The target was a Bacillota protein containing a phosphotransferase system EIIB type 2/3 domain, with the sequence: MNRKPLVLVVCGAGTLTSVIASQGVEQGLKKRGITDVEIKVGRLDDIGRYADRITVLVASMNIRQKYDFPVINAISFLTGDEDGQERVVDKVADILKNK

The starting design was a 70-residue helical minibinder: GFVEEFVEEIAELMYEVFREPFGVSDDDIDDFIDLLRDVLEDADSEEDLIRRYRRFQRRHRPIFRRWLRR

Here is the predicted structure of the unmutated complex.
Amino acid sequence: MNRKPLVLVVCGAGTLTSVIASQGVEQGLKKRGITDVEIKVGRLDDIGRYADRITVLVASMNIRQKYDFPVINAISFLTGDEDGQERVVDKVADILKNK
Amino acid sequence: GFVEEFVEEIAELMYEVFREPFGVSDDDIDDFIDLLRDVLEDADSEEDLIRRYRRFQRRHRPIFRRWLRR
């Protein structure tokens, strides 16, 4: 099966904080015409499980581990910083367009 | 319940994000988490909790902005 690019969103230890962030990312990408993408919410433990598939990781906390894919800081989703959220989505969109 | 679990998740994230990187005191973070708990404690669904959390973020945006500039 040809796989869509994967955006993994890790916004906290729990699912609700990540769902909030993932909805913002999905809506922001749709506004920019990007819908052929898989967006998953996850926990820190999920990063290793999906490492082969991750195109970009969107994370609200510092990710100290080094990975082969870009990691975008998404603290703006924790704080509700709307301009920061737009910048996160722009970075994700740029990565997705460069495939 | 889901309210207590969400508040604990946010608290852990607040400490990780704001304590050492921005020098926000434990007391200030604790006070902010107490305010969050008060707003969320009566939520009767996940949808209600998310709505309350977004309102909380909007109300306290100036405090977050000040912390991020430290």
């Amino acid at each position: 099966m040809n796989r869509k690019p994967l955006v993994l969103v890790v916004c906290g230890a729990g699912t609700l904080t990540s769902v909030i962030a993932s909805q913002g990312v999905e809506q922001g990408l749709k506004k920019r015409g990007i819908t052929d993408v898989e967006i998953k919410v996850g926990r820190l433990d999920d990063i290793g499980r999906y490492a082969d598939r991750i195109t970009v990781l969107v994370a609200s906390m510092n990710i100290r581990q080094k990975y082969d894919f870009p990691v975008i800081n998404a603290i703006s989703f924790l704080t509700g910083d709307e301009d920061g959220q737009e910048r996160v989505v722009d970075k994700v969109a740029d990565i997705l367009k460069n495939k | 319940g889901f309210v207590e679990e969400f508040v604990e998740e946010i608290a852990e994230l607040m400490y990780e994000v704001f304590r050492e990187p921005f020098g926000v005191s434990d007391d200030d973070i604790d006070d902010f988490i107490d305010l969050l708990r008060d707003v969320l404690e009566d939520a009767d669904s996940e949808e209600d909790l998310i709505r309350r959390y977004r309102r909380f973020q909007r109300r306290h945006r100036p405090i977050f902005r000040r912390w991020l500039r430290r």

The site on the target had two largely nonpolar patches, one around L16, T17 and I20, the other around I75, L78 and T79, with polar Q23, N62 and E82 nearby. The binder's first helix laid F6 and I10 against the former patch and L13 and V17 against the latter. From its third helix, I50 met target I20 and F64 met target T79, while Y53, Q57 and R61 hydrogen-bonded to the target's backbone between F77 and G80. All structures and changes in binding described here came from computation, not experiment. Each trial edited the best design so far, called the template.

In trial 1, R61→D + L68→F gave a poorer predicted binder. The new phenylalanine reached target T79, but the short, acidic aspartate could not replace arginine's hydrogen bond to the backbone of target G80. Binder I10 and V17 also lost contact with target T17 and L78, respectively.

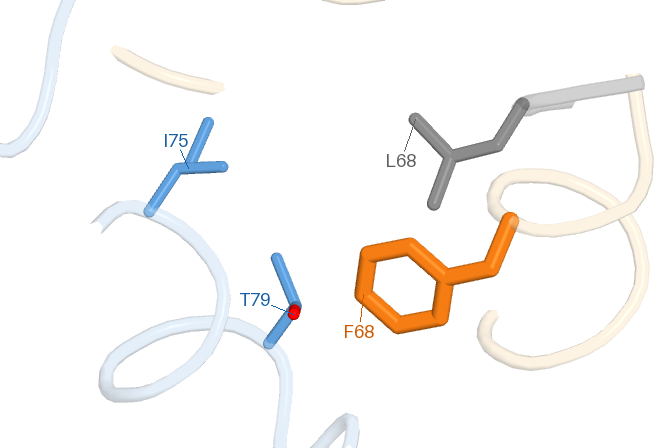
Binder L68→F beside target I75 and T79, with the old side chain gray, the new one orange and target residues blue. Dashes in these pictures mark polar contacts in a single prediction; some don't hold up in repeat predictions, and the text doesn't count them.

Trial 2, E9→D + L35→F + F64→Y, was predicted to be harmful. Binder D9 gained a hydrogen bond to the backbone of target G14, Y64 stayed against target T79, and position 35 remained outside the interface. Binder V17 parted from target L78, but the contacts offered no clear explanation.

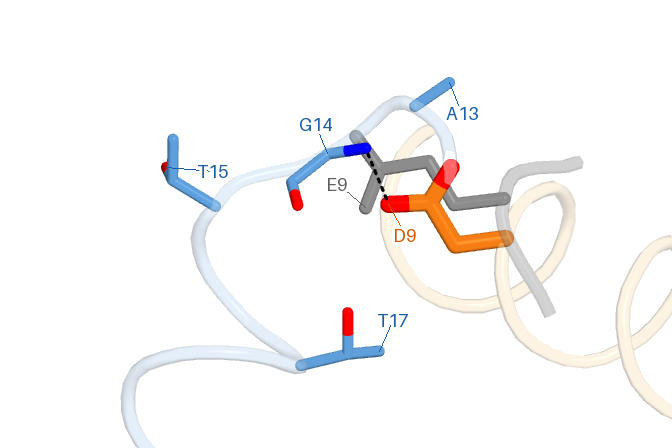
Binder E9→D beside target A13, G14, T15 and T17.

With E12→F + R61→T + F64→S, trial 3 produced a poorer predicted binder. It could not be placed reliably on the target, so its contacts were unknown. Small polar residues had replaced the long side chains that reached target G80 and T79, plausibly depriving the third helix of support.

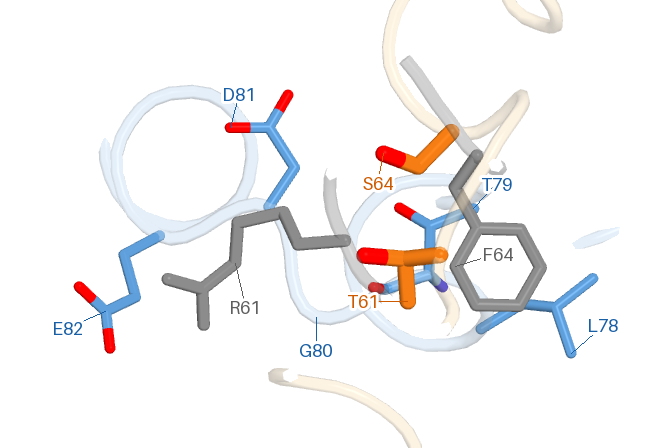
Binder F64→S and R61→T, laid onto the template's pose, near target L78 through E82.

The edits of trial 4, I50→M + R61→P + F64→N, were predicted to be harmful. All three replaced contact residues of the third helix, and the resulting binding mode was uncertain. Proline, which lacks a backbone NH, may have disturbed that helix besides removing the bond to target G80.

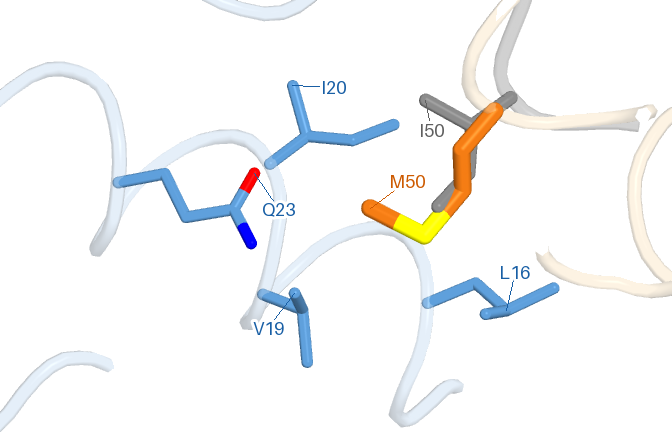
Binder I50→M near target L16, V19, I20 and Q23.

Trial 5 introduced I10→S + F18→I and yielded a poorer predicted binder. Binder I10 had rested on target T17, while F18 had grazed target I75, L78 and T79. No dependable arrangement emerged, leaving lost nonpolar surface on the first helix as a tentative explanation.

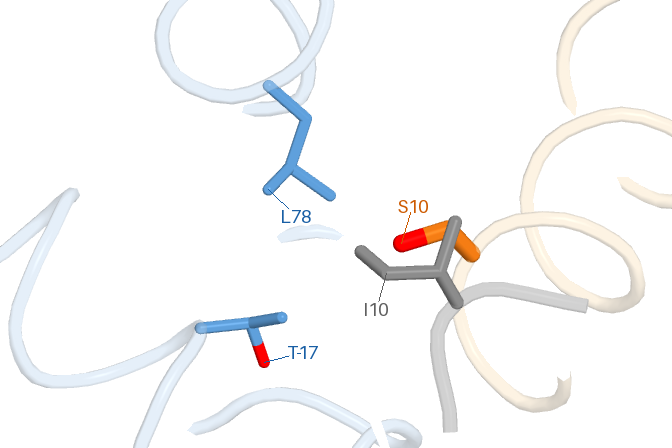
Binder I10→S near target T17 and L78.

In trial 6, F6→P + E16→D + F64→P was predicted to be very harmful. The complex was too uncertain to interpret, but prolines now interrupted both binding helices, replacing rings that had covered target L16, T17 and T79. Both fold and interface may have suffered.

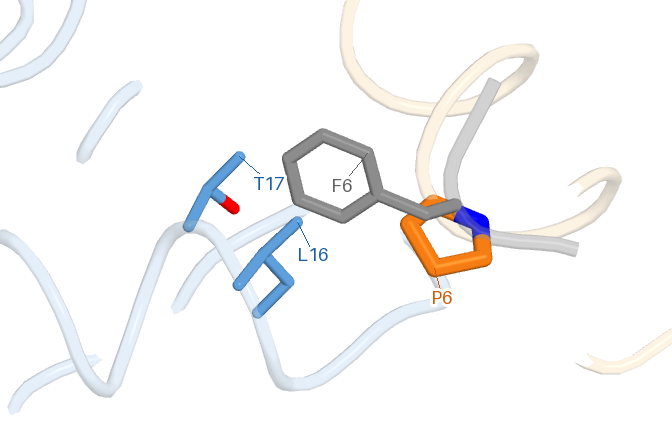
Binder F6→P near target L16 and T17.

Trial 7, F6→P + P21→I + F64→W, made a poorer predicted binder. Again there was no trustworthy placement. Position 64 stayed aromatic this time, which cast suspicion on the proline at position 6, although nothing isolated its effect.

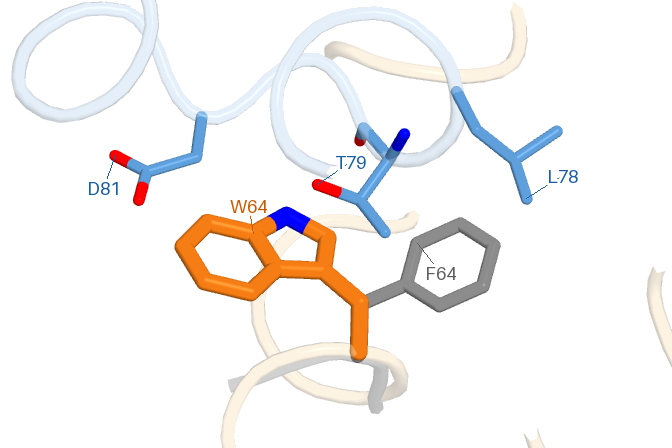
Binder F64→W near target L78, T79 and D81.

The single edit of trial 8, R54→E, was predicted to be harmless but brought no gain, so the starting design remained the template. Arginine had only brushed target I20 and Q23, and glutamate made no lasting contact; elsewhere, binder I10 reached target L78. Position 54 was apparently too loosely engaged for its charge to matter.

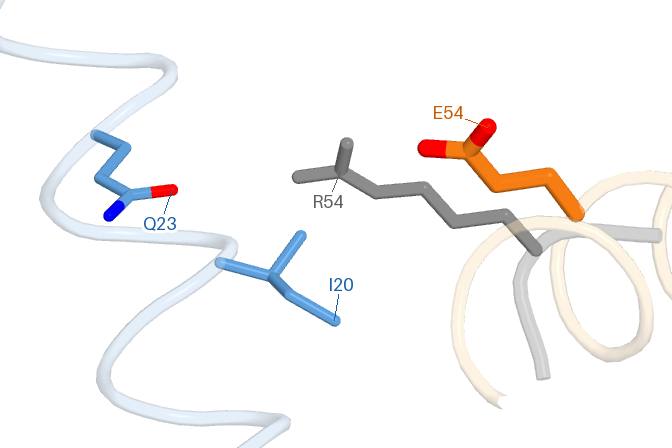
Binder R54→E near target I20 and Q23.

In trial 9, G1→S + M14→W + Q57→Y gave a better predicted binder, which became the template. Where methionine had been uninvolved, W14 lay against target T79 and hydrogen-bonded to the backbone of target L78. Tryptophan suits such a spot because its broad ring carries an NH donor. Binder Y57 exchanged glutamine's bonds to the target backbone for contact with target G80 and a hydrogen bond to target E82, while S1 stayed free. The binder also shifted, its E9 moving from target G14 to bond with T17. No single edit could be credited.

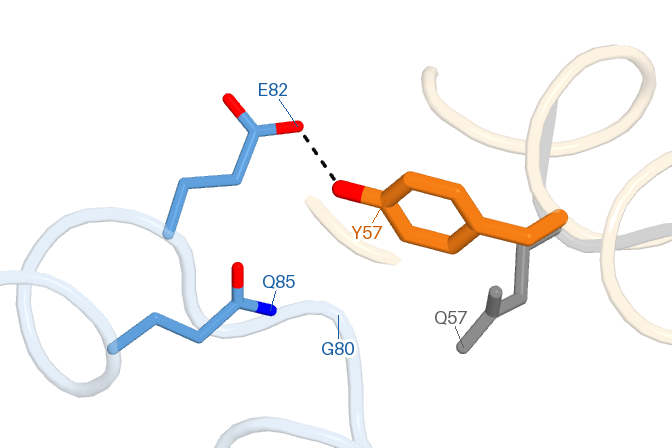
Binder Q57→Y near target G80, E82 and Q85, with the old binder laid onto the new pose.

Trial 10, Y57→M, was predicted to be helpful and was carried forward. Methionine gave up tyrosine's contacts, including the bond to target E82, and settled against target T79. Binder Y53 gained contact with target L78, while binder F2 and F64 loosened their hold. A flexible nonpolar chain probably fitted this patch well enough to outweigh the lost hydrogen bond.

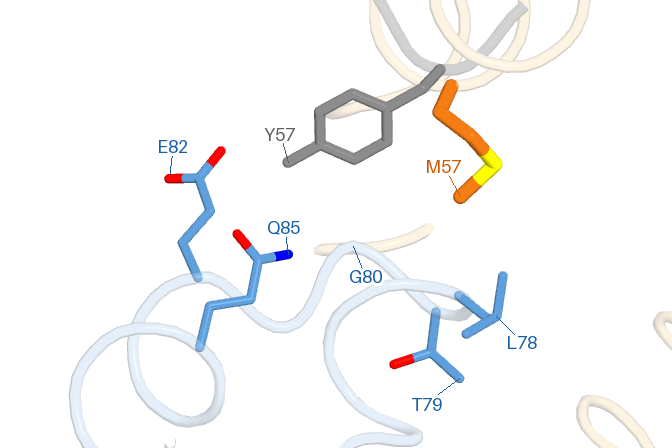
Binder Y57→M among target L78, T79, G80, E82 and Q85.

Together, E9→D + R54→H + F64→T in trial 11 were predicted to be harmless, and the template stood. The shorter D9 lost the bond to target T17 and touched target A13, while H54 preserved the bond that R54 had by now formed with target Q23. Binder E16 lost its bond to target N62. Binder F64 had become marginal to the interface, which may explain why threonine was tolerated.

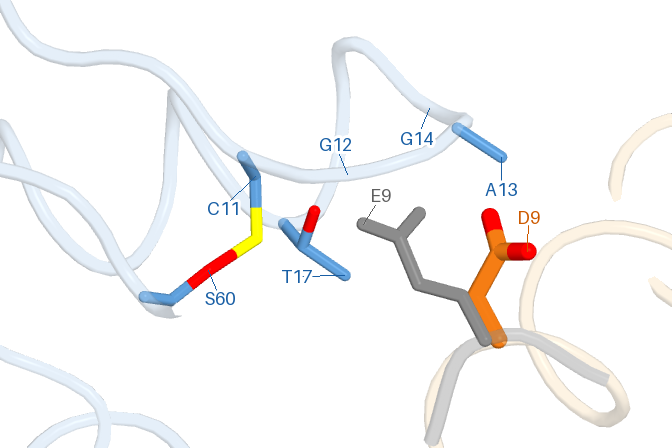
Binder E9→D near target C11 through G14, T17 and S60.

Trial 12 combined P21→R + D26→A into a better predicted binder, the new template. Neither position held a steady contact before or after, so the interface did not explain the gain. Arginine and alanine favor helices more than proline and aspartate do, and may have steadied the fold; the reduced negative charge could also have mattered.

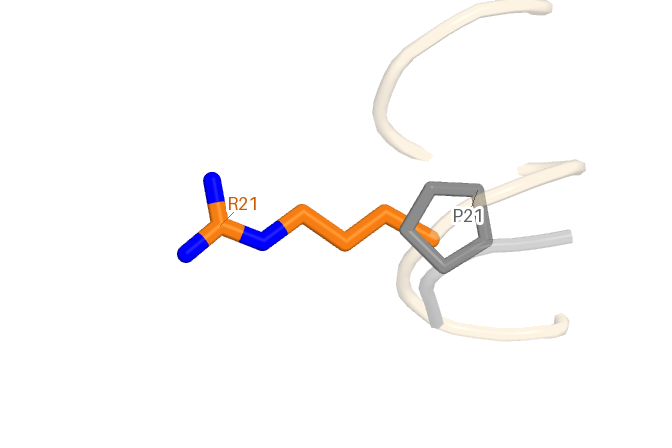
Binder P21→R, with no target residue close enough to be drawn.

In trial 13, F18→T + I50→Y + R54→N produced a far poorer predicted binder. Binder Y50 kept isoleucine's contacts with target V19 and I20 and added a bond to the backbone of target L16. However, T18 no longer reached target T79, and N54 lost target Q23. The bonds from binder W14 and E16 to target L78 and N62 also disappeared, suggesting that the disturbance spread across the interface.

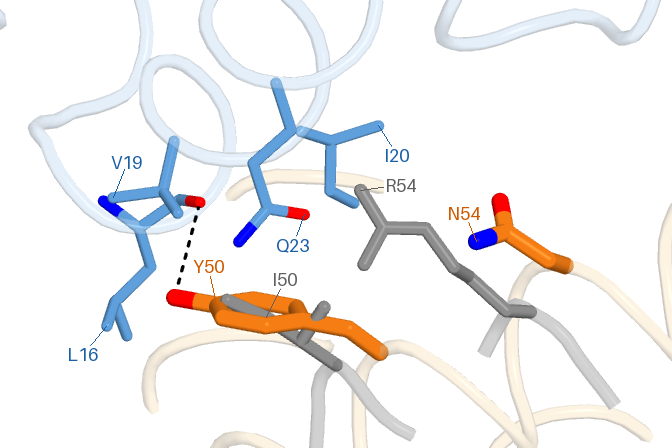
Binder I50→Y and R54→N near target L16, V19, I20 and Q23.

The pair W14→Y + Y53→F, in trial 14, was predicted to be harmful. Both original residues had hydrogen-bonded to the backbone of target L78. Binder Y14 still did, whereas F53, lacking the hydroxyl, kept only its contact with target I20. That missing bond was a likely cause, though the smaller ring at position 14 may have contributed.

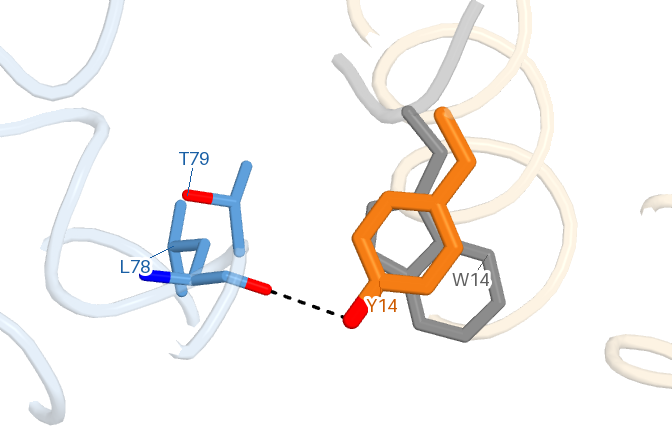
Binder W14→Y beside target L78 and T79.

Trial 15, E46→D + L49→P + R65→K, gave a poorer predicted binder. Positions 46 and 49 both let go of target L16, although binder I50 picked it up; position 65 had been peripheral. Reduced cover over that leucine and a proline within the third helix were both plausible causes.

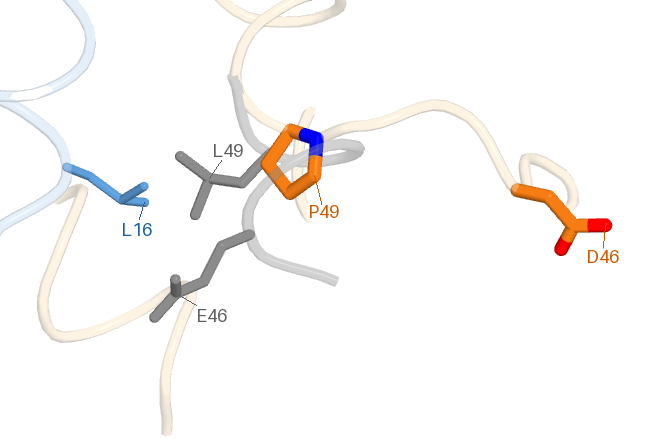
Binder L49→P and E46→D near target L16.

In trial 16, F6→R + E46→K + R65→L was predicted to be very harmful. Phenylalanine had spanned target L16, T17 and I20, whereas arginine held only L16. Binder K46 scarcely reached that leucine, and binder I10 lost target L78. Replacing a ring with a charge on this nonpolar patch was probably costly.

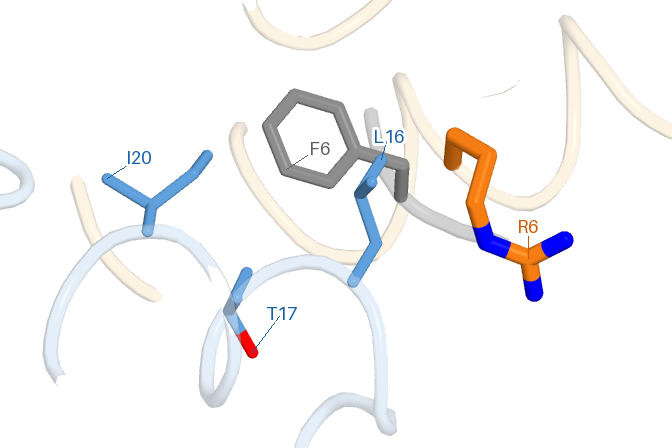
Binder F6→R beside target L16, T17 and I20.

The best design was that of trial 12, a far better predicted binder than the start, with a confidently modelled interface. It carried G1→S + M14→W + P21→R + D26→A + Q57→M: SFVEEFVEEIAELWYEVFRERFGVSADDIDDFIDLLRDVLEDADSEEDLIRRYRRFMRRHRPIFRRWLRR

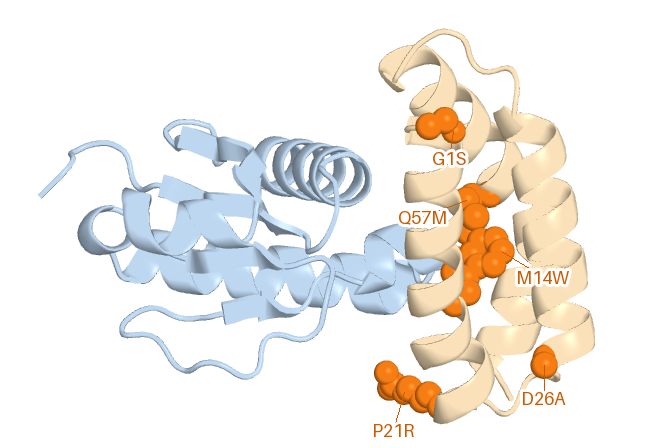
The final complex, with the target pale blue, the binder pale orange and side chains that differ from the start as orange spheres.

The predictions favored nonpolar cover over both target patches. Around target L16 to I20, that meant an aromatic ring at binder position 6 and aliphatic chains at 49 and 50, assisted by the long side chain of E46. Around target I75 to T79, it meant binder I10, L13, V17 and F18, with methionine preferred to tyrosine at 57. Aromatic hydrogen-bond donors at binder positions 14 and 53 engaged the backbone of target L78. Binder E9, E16, R54 and R61 supplied polar partners for target T17, N62, Q23 and E82, respectively, though the first two bonds appeared dispensable. The predictions disfavored combinations that put proline into the binding helices, placed a charge at 6, shrank 10, 18 or 61, or removed the hydroxyl at 53.